A lysine on a strand of the target, an RNase H family protein from Lactobacillaceae, meets two aspartates of the starting nanobody at once. Around it lies a sheet surface of aromatic, aliphatic and charged side chains, bordered by a helical stretch. All structures and binding outcomes described here are computational estimates, and none has been measured.

Target sequence: MIKLYTDAGINTNQNIAAISYYIDDNENQYEHSENVKSESNHYLEFLALKKALEYLKDKHSNDILLIFTDSKILYDSINKNYAKSFQNILDEIMALLKDYPDYFIKEIRDKQNNHAHMLVHKQIYSKYK

Starting nanobody, numbered sequentially along the chain: QVQLQESGGGLVQPGGSLRLSCSASGSSISKYSMGWYRQALGKQRELVANIFTDGDTIYIDSVKGRFTISRDNAKNMVYLQMNSLKPEDTAVYFCNAENLFTPPWERLPNYWGQGTQVTVSS

Predicted complex (target, then binder):
């Protein structure tokens, strides 16, 4: 089972945005963060998941994927396969998810997403100084 | 720190039922996400069901509607009720404990039981 944690954030005063993901496949742990173009917080949550799935596409093919997000909009959109304002990026996410035998998404609280949150926070503040 | 022991496996005919139990000792399971995994002969261990600390559950598609995972934190027990059993459910079943929601610097290792054999044969 692959455990995937994603997060995104924006410092609106400095116009600095970042995404992160943390992956634990029981053998190895992978982490990533990057600055991204400033968008709505909601869009950035979709973008974080899309980038994580793009990373995984060439590395894992037969494992069950368990996705953790603190974004209710992302959670609801994946479960319904519908996102009014974000349907284009949702369609890309759903296409990437088809490569998995099974996947699950769970909405979690910010305190439960500590590692991905720390990566975003560090990424934003390293750019800010 | 956590020791897990499965029981309740056995031989059963197709369509039958079994209830697996997982007894934990050493520490409370209340902070752990608890799972049942299975390993068929010559295959990799796969998830069957998981129950999170908040009581939410997930099941793989092949067991959905037939299997029910539950936990009793006061008794330090986890259960898997298996109904409408099929030959493809034949495997060794393992109990697992994970702490999924702690920071990486506080994360404890995953714990596994020894496994219990379930055989479904016509």
């Amino acid at each position: 089972m692959i455990k995937l944690y994603t997060d995104a954030g924006i410092n609106t005063n400095q116009n600095i945005a970042a995404i992160s993901y943390y992956i634990d496949d029981n053998e190895n742990q992978y982490e990533h963060s990057e600055n991204v173009k400033s968008e709505s917080n909601h869009y950035l949550e979709f973008l974080a998941l899309k980038k994580a799935l793009e990373y995984l596409k060439d590395k894992h093919s037969n494992d069950i994927l368990l996705i953790f997000t603190d974004s209710k909009i992302l959670y609801d959109s994946i479960n319904k396969n519908y996102a009014k304002s974000f349907q284009n990026i949702l369609d890309e996410i759903m296409a990437l998810l088809k490569d998995y035998p099974d996947y699950f998404i769970k909405e979690i609280r910010d305190k439960q997403n500590n590692h991905a949150h720390m990566l975003v926070h560090k990424q934003i503040y390293s750019k800010y100084k | 720190q956590v020791q897990l022991q499965e029981s309740g496996g056995g031989l059963v005919q197709p369509g039958g039922s079994l209830r697996l139990s997982c007894s934990a000792s050493g520490s409370s399971i209340s902070k752990y996400s608890m799972g049942w995994y299975r390993q068929a002969l010559g295959k990799q261990r796969e998830l069957v069901a998981n129950i999170f600390t908040d009581g939410d559950t997930i099941y793989i598609d092949s067991v959905k509607g037939r299997f029910t995972i539950s936990r009793d934190n006061a008794k330090n027990m986890v259960y898997l009720q298996m109904n409408s059993l099929k030959p493809e459910d034949t495997a060794v079943y393992f109990c697992n404990a994970e702490n999924l929601f702690t920071p990486p610097w506080e994360r404890l290792p995953n714990y596994w039981g020894q496994g219990t054999q379930v055989t479904v044969s016509s």

Each candidate carries a mutation in the template, meaning the best nanobody so far. The first is Asn99Asp, at a CDR3 position with no lasting contact with the target. It is predicted to bind more tightly and becomes the template. The aspartate makes no lasting contact either, but the binder's Pro104 now rests against target Tyr22, suggesting an indirect effect on how the loop sits.

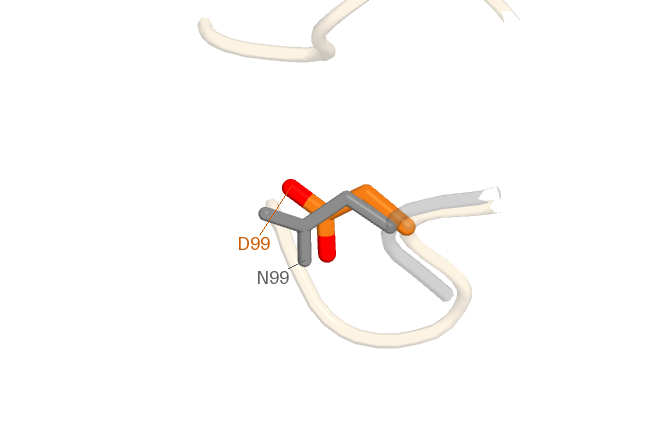
Asn99Asp, with the old side chain gray and the new one orange; target residues, blue in these close-ups, are too distant to appear here. Throughout, dashed lines are the polar contacts of just the one model drawn; some don't hold up in repeat predictions, and the text doesn't count them.

Leu108Arg places a positive charge at another CDR3 position that has no regular partner. Computed binding goes down. The arginine forms a hydrogen bond to target Tyr5 and a salt bridge to target Asp24, but its neighbors rearrange. Binder Glu98 now lies near the like-charged Asp24, binder Pro104 trades target Tyr22 for Asn114 and Met118, and binder Trp105 loses that methionine. These shifts may cost more than the new bonds return.

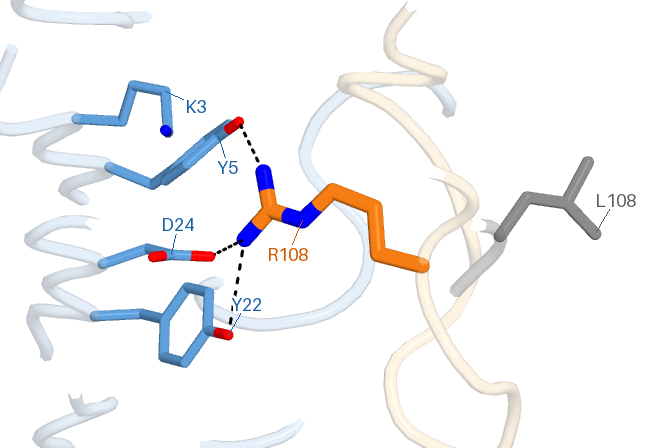
Leu108Arg with target Lys3, Tyr5, Tyr22 and Asp24.

In CDR2, Asp54Ser replaces one of the two aspartates that form salt bridges with target Lys106. This candidate ranks far lower, and its position on the target becomes uncertain. A short, neutral serine probably cannot stand in for a carboxylate beside the lysine.

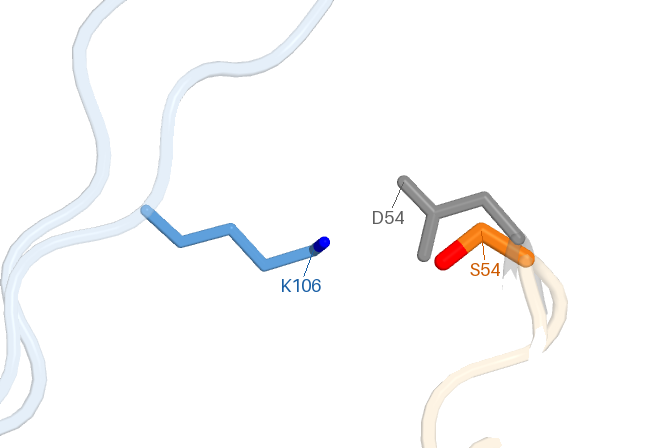
Asp54Ser with target Lys106.

Phe101Gly removes a CDR3 ring that lies against target Tyr5, Phe68, Ile108 and Gln112. Predicted binding is greatly reduced, with no reliable arrangement of the complex. Glycine would leave this largely nonpolar patch uncovered and also loosen the loop.

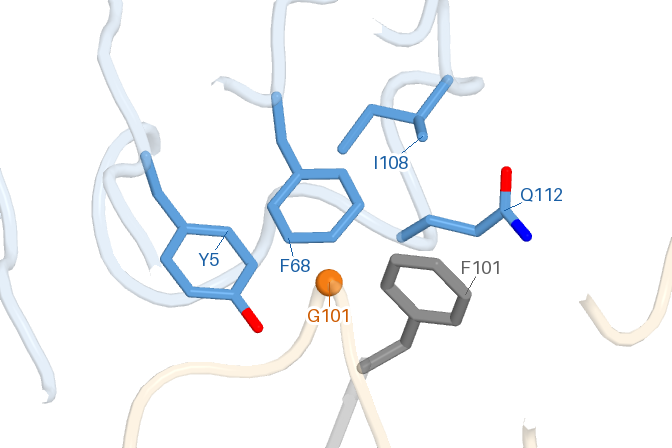
Phe101Gly, laid onto the template's pose, with target Tyr5, Phe68, Ile108 and Gln112.

Asp54Tyr exchanges the CDR2 partner of target Lys106 for a large, neutral aromatic residue. The candidate is expected to be a weaker binder. Tyrosine only grazes target Lys106, Glu107, Ile108 and Gln112. Like serine it gives up the salt bridge, though these light contacts may explain why it loses less.

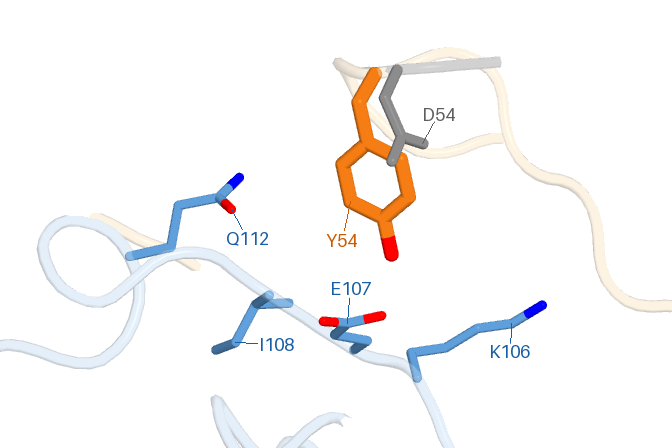
Asp54Tyr with target Lys106, Glu107, Ile108 and Gln112.

Phe52Met alters the CDR2 residue seated against target Leu66, Phe68 and Lys106. Computed binding falls steeply, and the nanobody can no longer be placed with confidence. Methionine is also hydrophobic, so the likely loss is the broad, rigid face that a ring presents to these side chains.

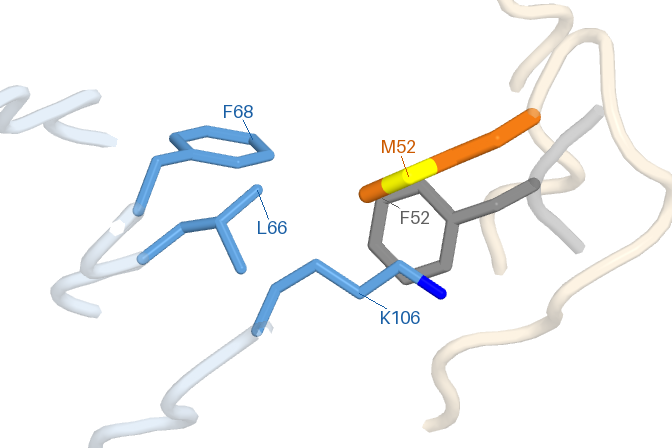
Phe52Met with target Leu66, Phe68 and Lys106.

Arg107Thr shortens and neutralizes a CDR3 residue that only brushes target Tyr22 and Asp24 in this template. The candidate is predicted to bind much more weakly, and no clear binding mode emerges. Such faint contacts hardly explain the size of the loss. The arginine does form a salt bridge with target Asp24 in the starting design, however, so its charge and reach may matter.

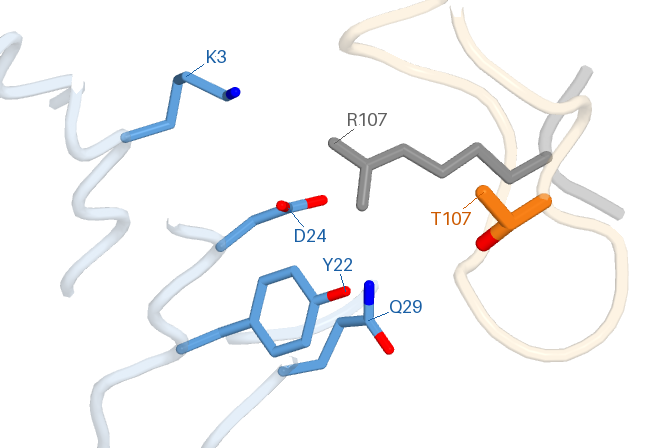
Arg107Thr with target Lys3, Tyr22, Asp24 and Gln29.

Asp56Glu lengthens the other CDR2 aspartate paired with target Lys106 by one methylene group. It ranks far below the template. The salt bridge survives, so the contacts leave the result unexplained. Possibly the longer, more flexible side chain holds the lysine in a less favorable geometry.

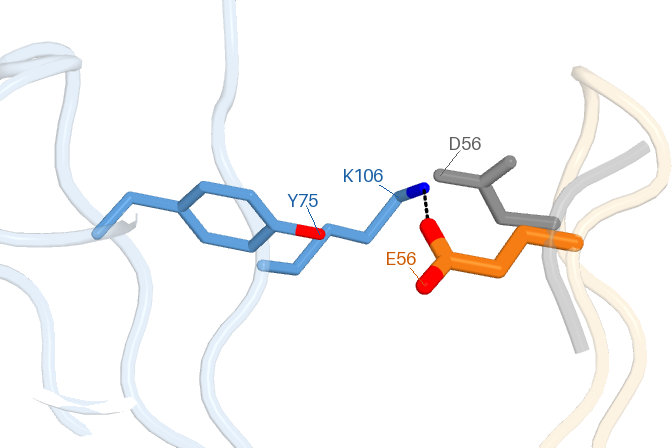
Asp56Glu with target Tyr75 and Lys106.

Trp105Tyr puts a smaller aromatic residue where CDR3 leans on the target's helical His115 and Met118. Predicted binding is improved, and the mutation joins Asn99Asp in the template. The tyrosine has no persistent target contact in this candidate, so no new interaction accounts for the gain. A smaller ring may simply be easier for the loop to accommodate.

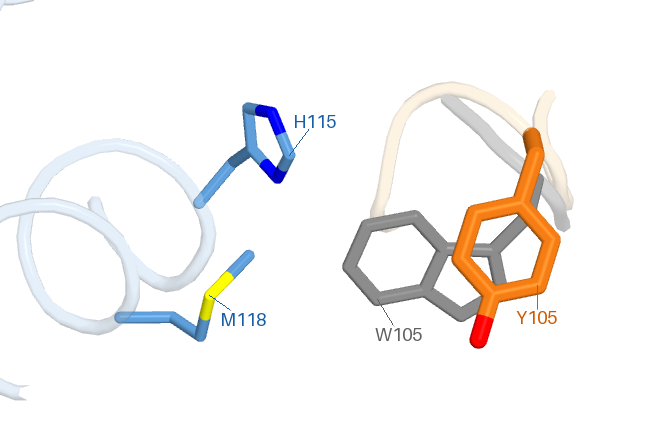
Trp105Tyr with target His115 and Met118.

Phe101Tyr adds a hydroxyl to the CDR3 ring, which in the new template touches target Phe68, Ile108 and Gln112. This candidate is expected to be a much weaker binder, and its orientation is unresolved. The hydroxyl may crowd the patch, or be buried without a hydrogen-bonding partner.

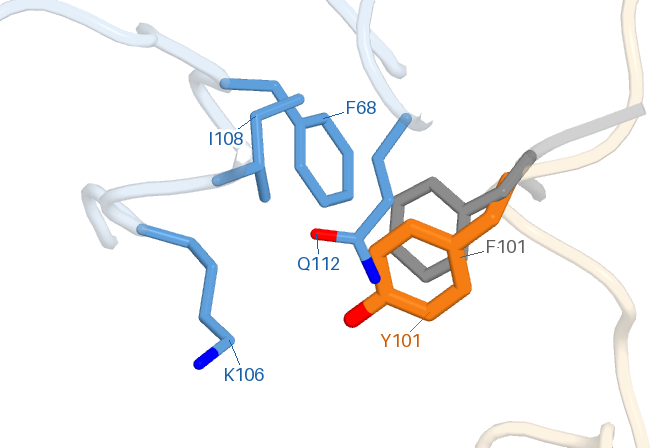
Phe101Tyr with target Phe68, Lys106, Ile108 and Gln112.

Asp54Ser is now tried on the template carrying Tyr105, where the aspartate still pairs with target Lys106. Computed binding drops sharply. This time the serine forms a hydrogen bond to the lysine, which suggests that a neutral bond is a poor replacement for the charge pair.

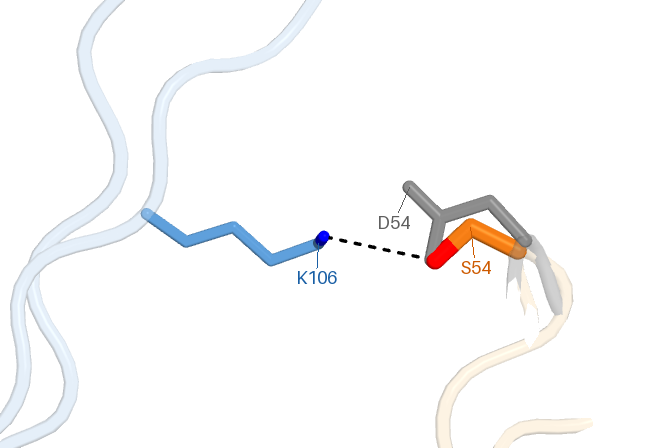
Asp54Ser beside target Lys106.

Phe101Leu offers target Phe68, Ile108 and Gln112 a branched aliphatic side chain in place of the CDR3 ring. The candidate ranks much lower and has no well-defined placement. Taken with glycine and tyrosine, leucine suggests that this patch selects for the size, flatness and nonpolar edge of phenylalanine together.

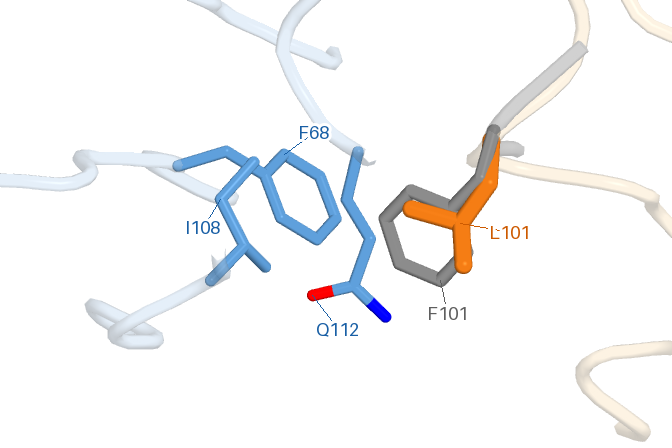
Phe101Leu with target Phe68, Ile108 and Gln112.

Ile58Trp enlarges the CDR2 side chain that rests on target Phe104. Predicted binding is strongly reduced, and the geometry of the complex is in doubt. Although two aromatic rings can stack well, the indole probably needs more room than this spot on the sheet allows.

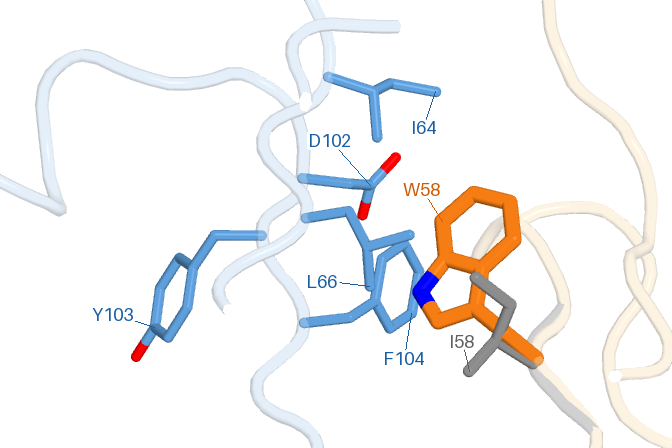
Ile58Trp, laid onto the template's pose, with target Ile64, Leu66, Asp102, Tyr103 and Phe104.

Pro104Leu replaces a CDR3 proline in contact with target Tyr22 and His115. The candidate is predicted to bind far more weakly, with no dependable fit to the target. Leucine is bulkier and frees the backbone, and either change could disturb a turn that suits this surface.

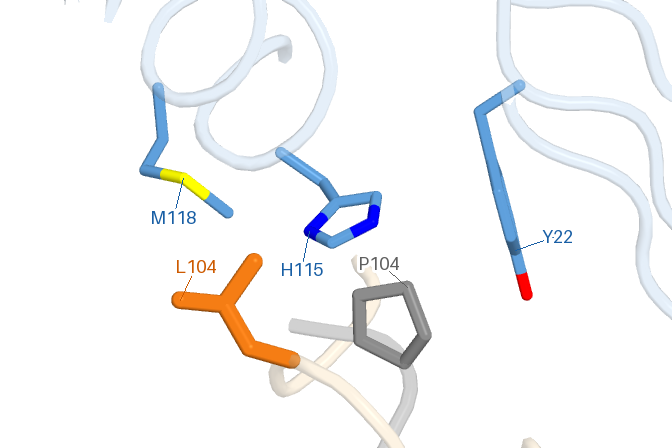
Pro104Leu, laid onto the template's pose, with target Tyr22, His115 and Met118.

Asp56Arg reverses the charge of a CDR2 residue that pairs with target Lys106. Computed binding goes far down, and no convincing complex is found. Repulsion from the lysine is a plausible cause. Since glutamate also fares badly here, extra length may contribute as well.

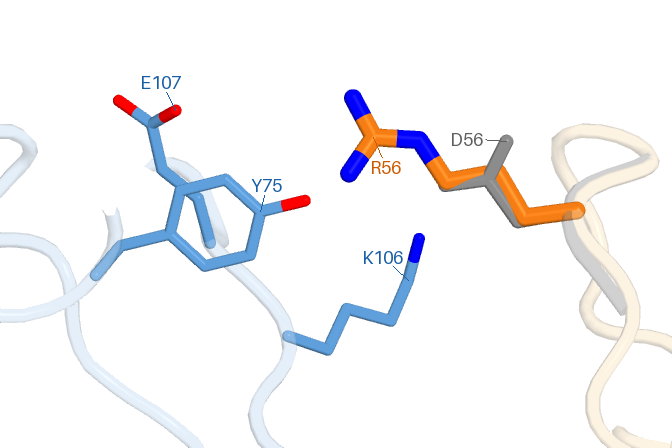
Asp56Arg, laid onto the template's pose, with target Tyr75, Lys106 and Glu107.

Arg107Asn substitutes a short amide for the CDR3 arginine, which in this template forms a hydrogen bond to target Tyr5. A much weaker binder is expected, and where it would sit is unclear. Asparagine and threonine can both form hydrogen bonds, so their shared result points toward a need for length, positive charge or both.

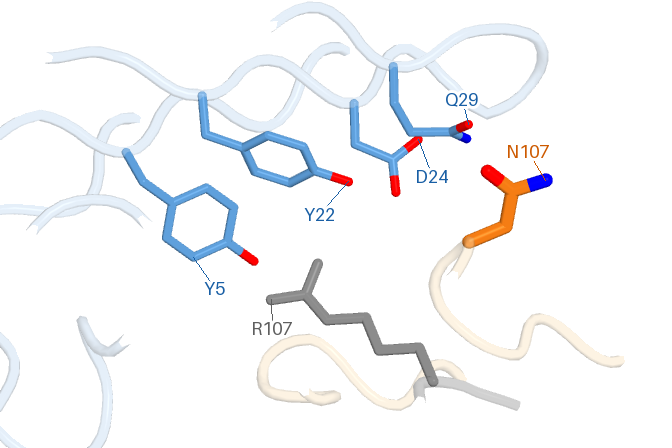
Arg107Asn, laid onto the template's pose, with target Tyr5, Tyr22, Asp24 and Gln29.

Thr102Pro changes a CDR3 residue between the binder's Phe101 and Pro103 that makes no sustained contact with the target. The candidate ranks far higher and becomes the template. The backbone at the new proline forms a hydrogen bond to target Asn114. Nearby, binder Leu100 gains contact with target Phe68, binder Phe101 reaches target Tyr5, and binder Pro104 exchanges target Tyr22 for Asn114. Proline restricts backbone rotation, so it probably holds the loop in a shape that meets both sheet and helix.

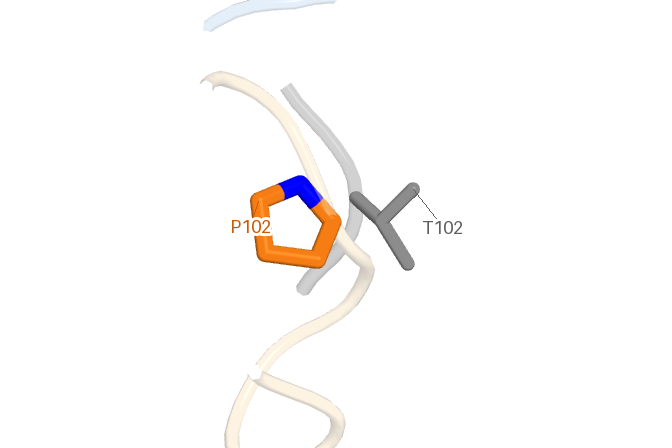
Thr102Pro, with no target residue near enough to be drawn.

The best design overall is Asn99Asp + Thr102Pro + Trp105Tyr. It is predicted to bind far more tightly than the starting nanobody, and its interface is modelled with confidence. In this complex the binder's Tyr105 does find partners, forming a hydrogen bond to target Glu31 and lying against target His115 and Met118.

Its sequence is: QVQLQESGGGLVQPGGSLRLSCSASGSSISKYSMGWYRQALGKQRELVANIFTDGDTIYIDSVKGRFTISRDNAKNMVYLQMNSLKPEDTAVYFCNAEDLFPPPYERLPNYWGQGTQVTVSS

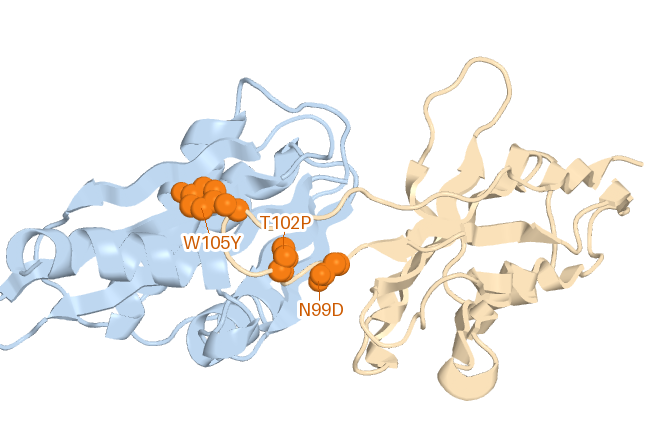
The whole complex, with the target pale blue, the nanobody pale orange and the side chains of Asn99Asp + Thr102Pro + Trp105Tyr as orange spheres.

Against this target, the predictions favor a binder that meets Lys106 with short, acidic side chains, Asp54 and Asp56, and covers the neighboring nonpolar surface with closely matched shapes. That means Phe52 against target Leu66 and Phe68, the compact Ile58 against target Phe104, and Phe101 among target Tyr5, Phe68, Ile108 and Gln112. They also favor a long, positive Arg107 near target Asp24. The binder's Glu98 and Leu100 engage target Lys3 and Tyr5, though no candidate tests them.

The changes to avoid are neutralizing binder position 54, lengthening 56, enlarging 58, shortening 107, placing arginine at 108, or giving up either phenylalanine or Pro104. Even conservative substitutions can carry a large predicted cost. The computed gains come from within CDR3, apparently through the way it presents its contacts: aspartate at 99, the smaller aromatic tyrosine at 105 and, above all, proline at 102, with its backbone bonded to target Asn114.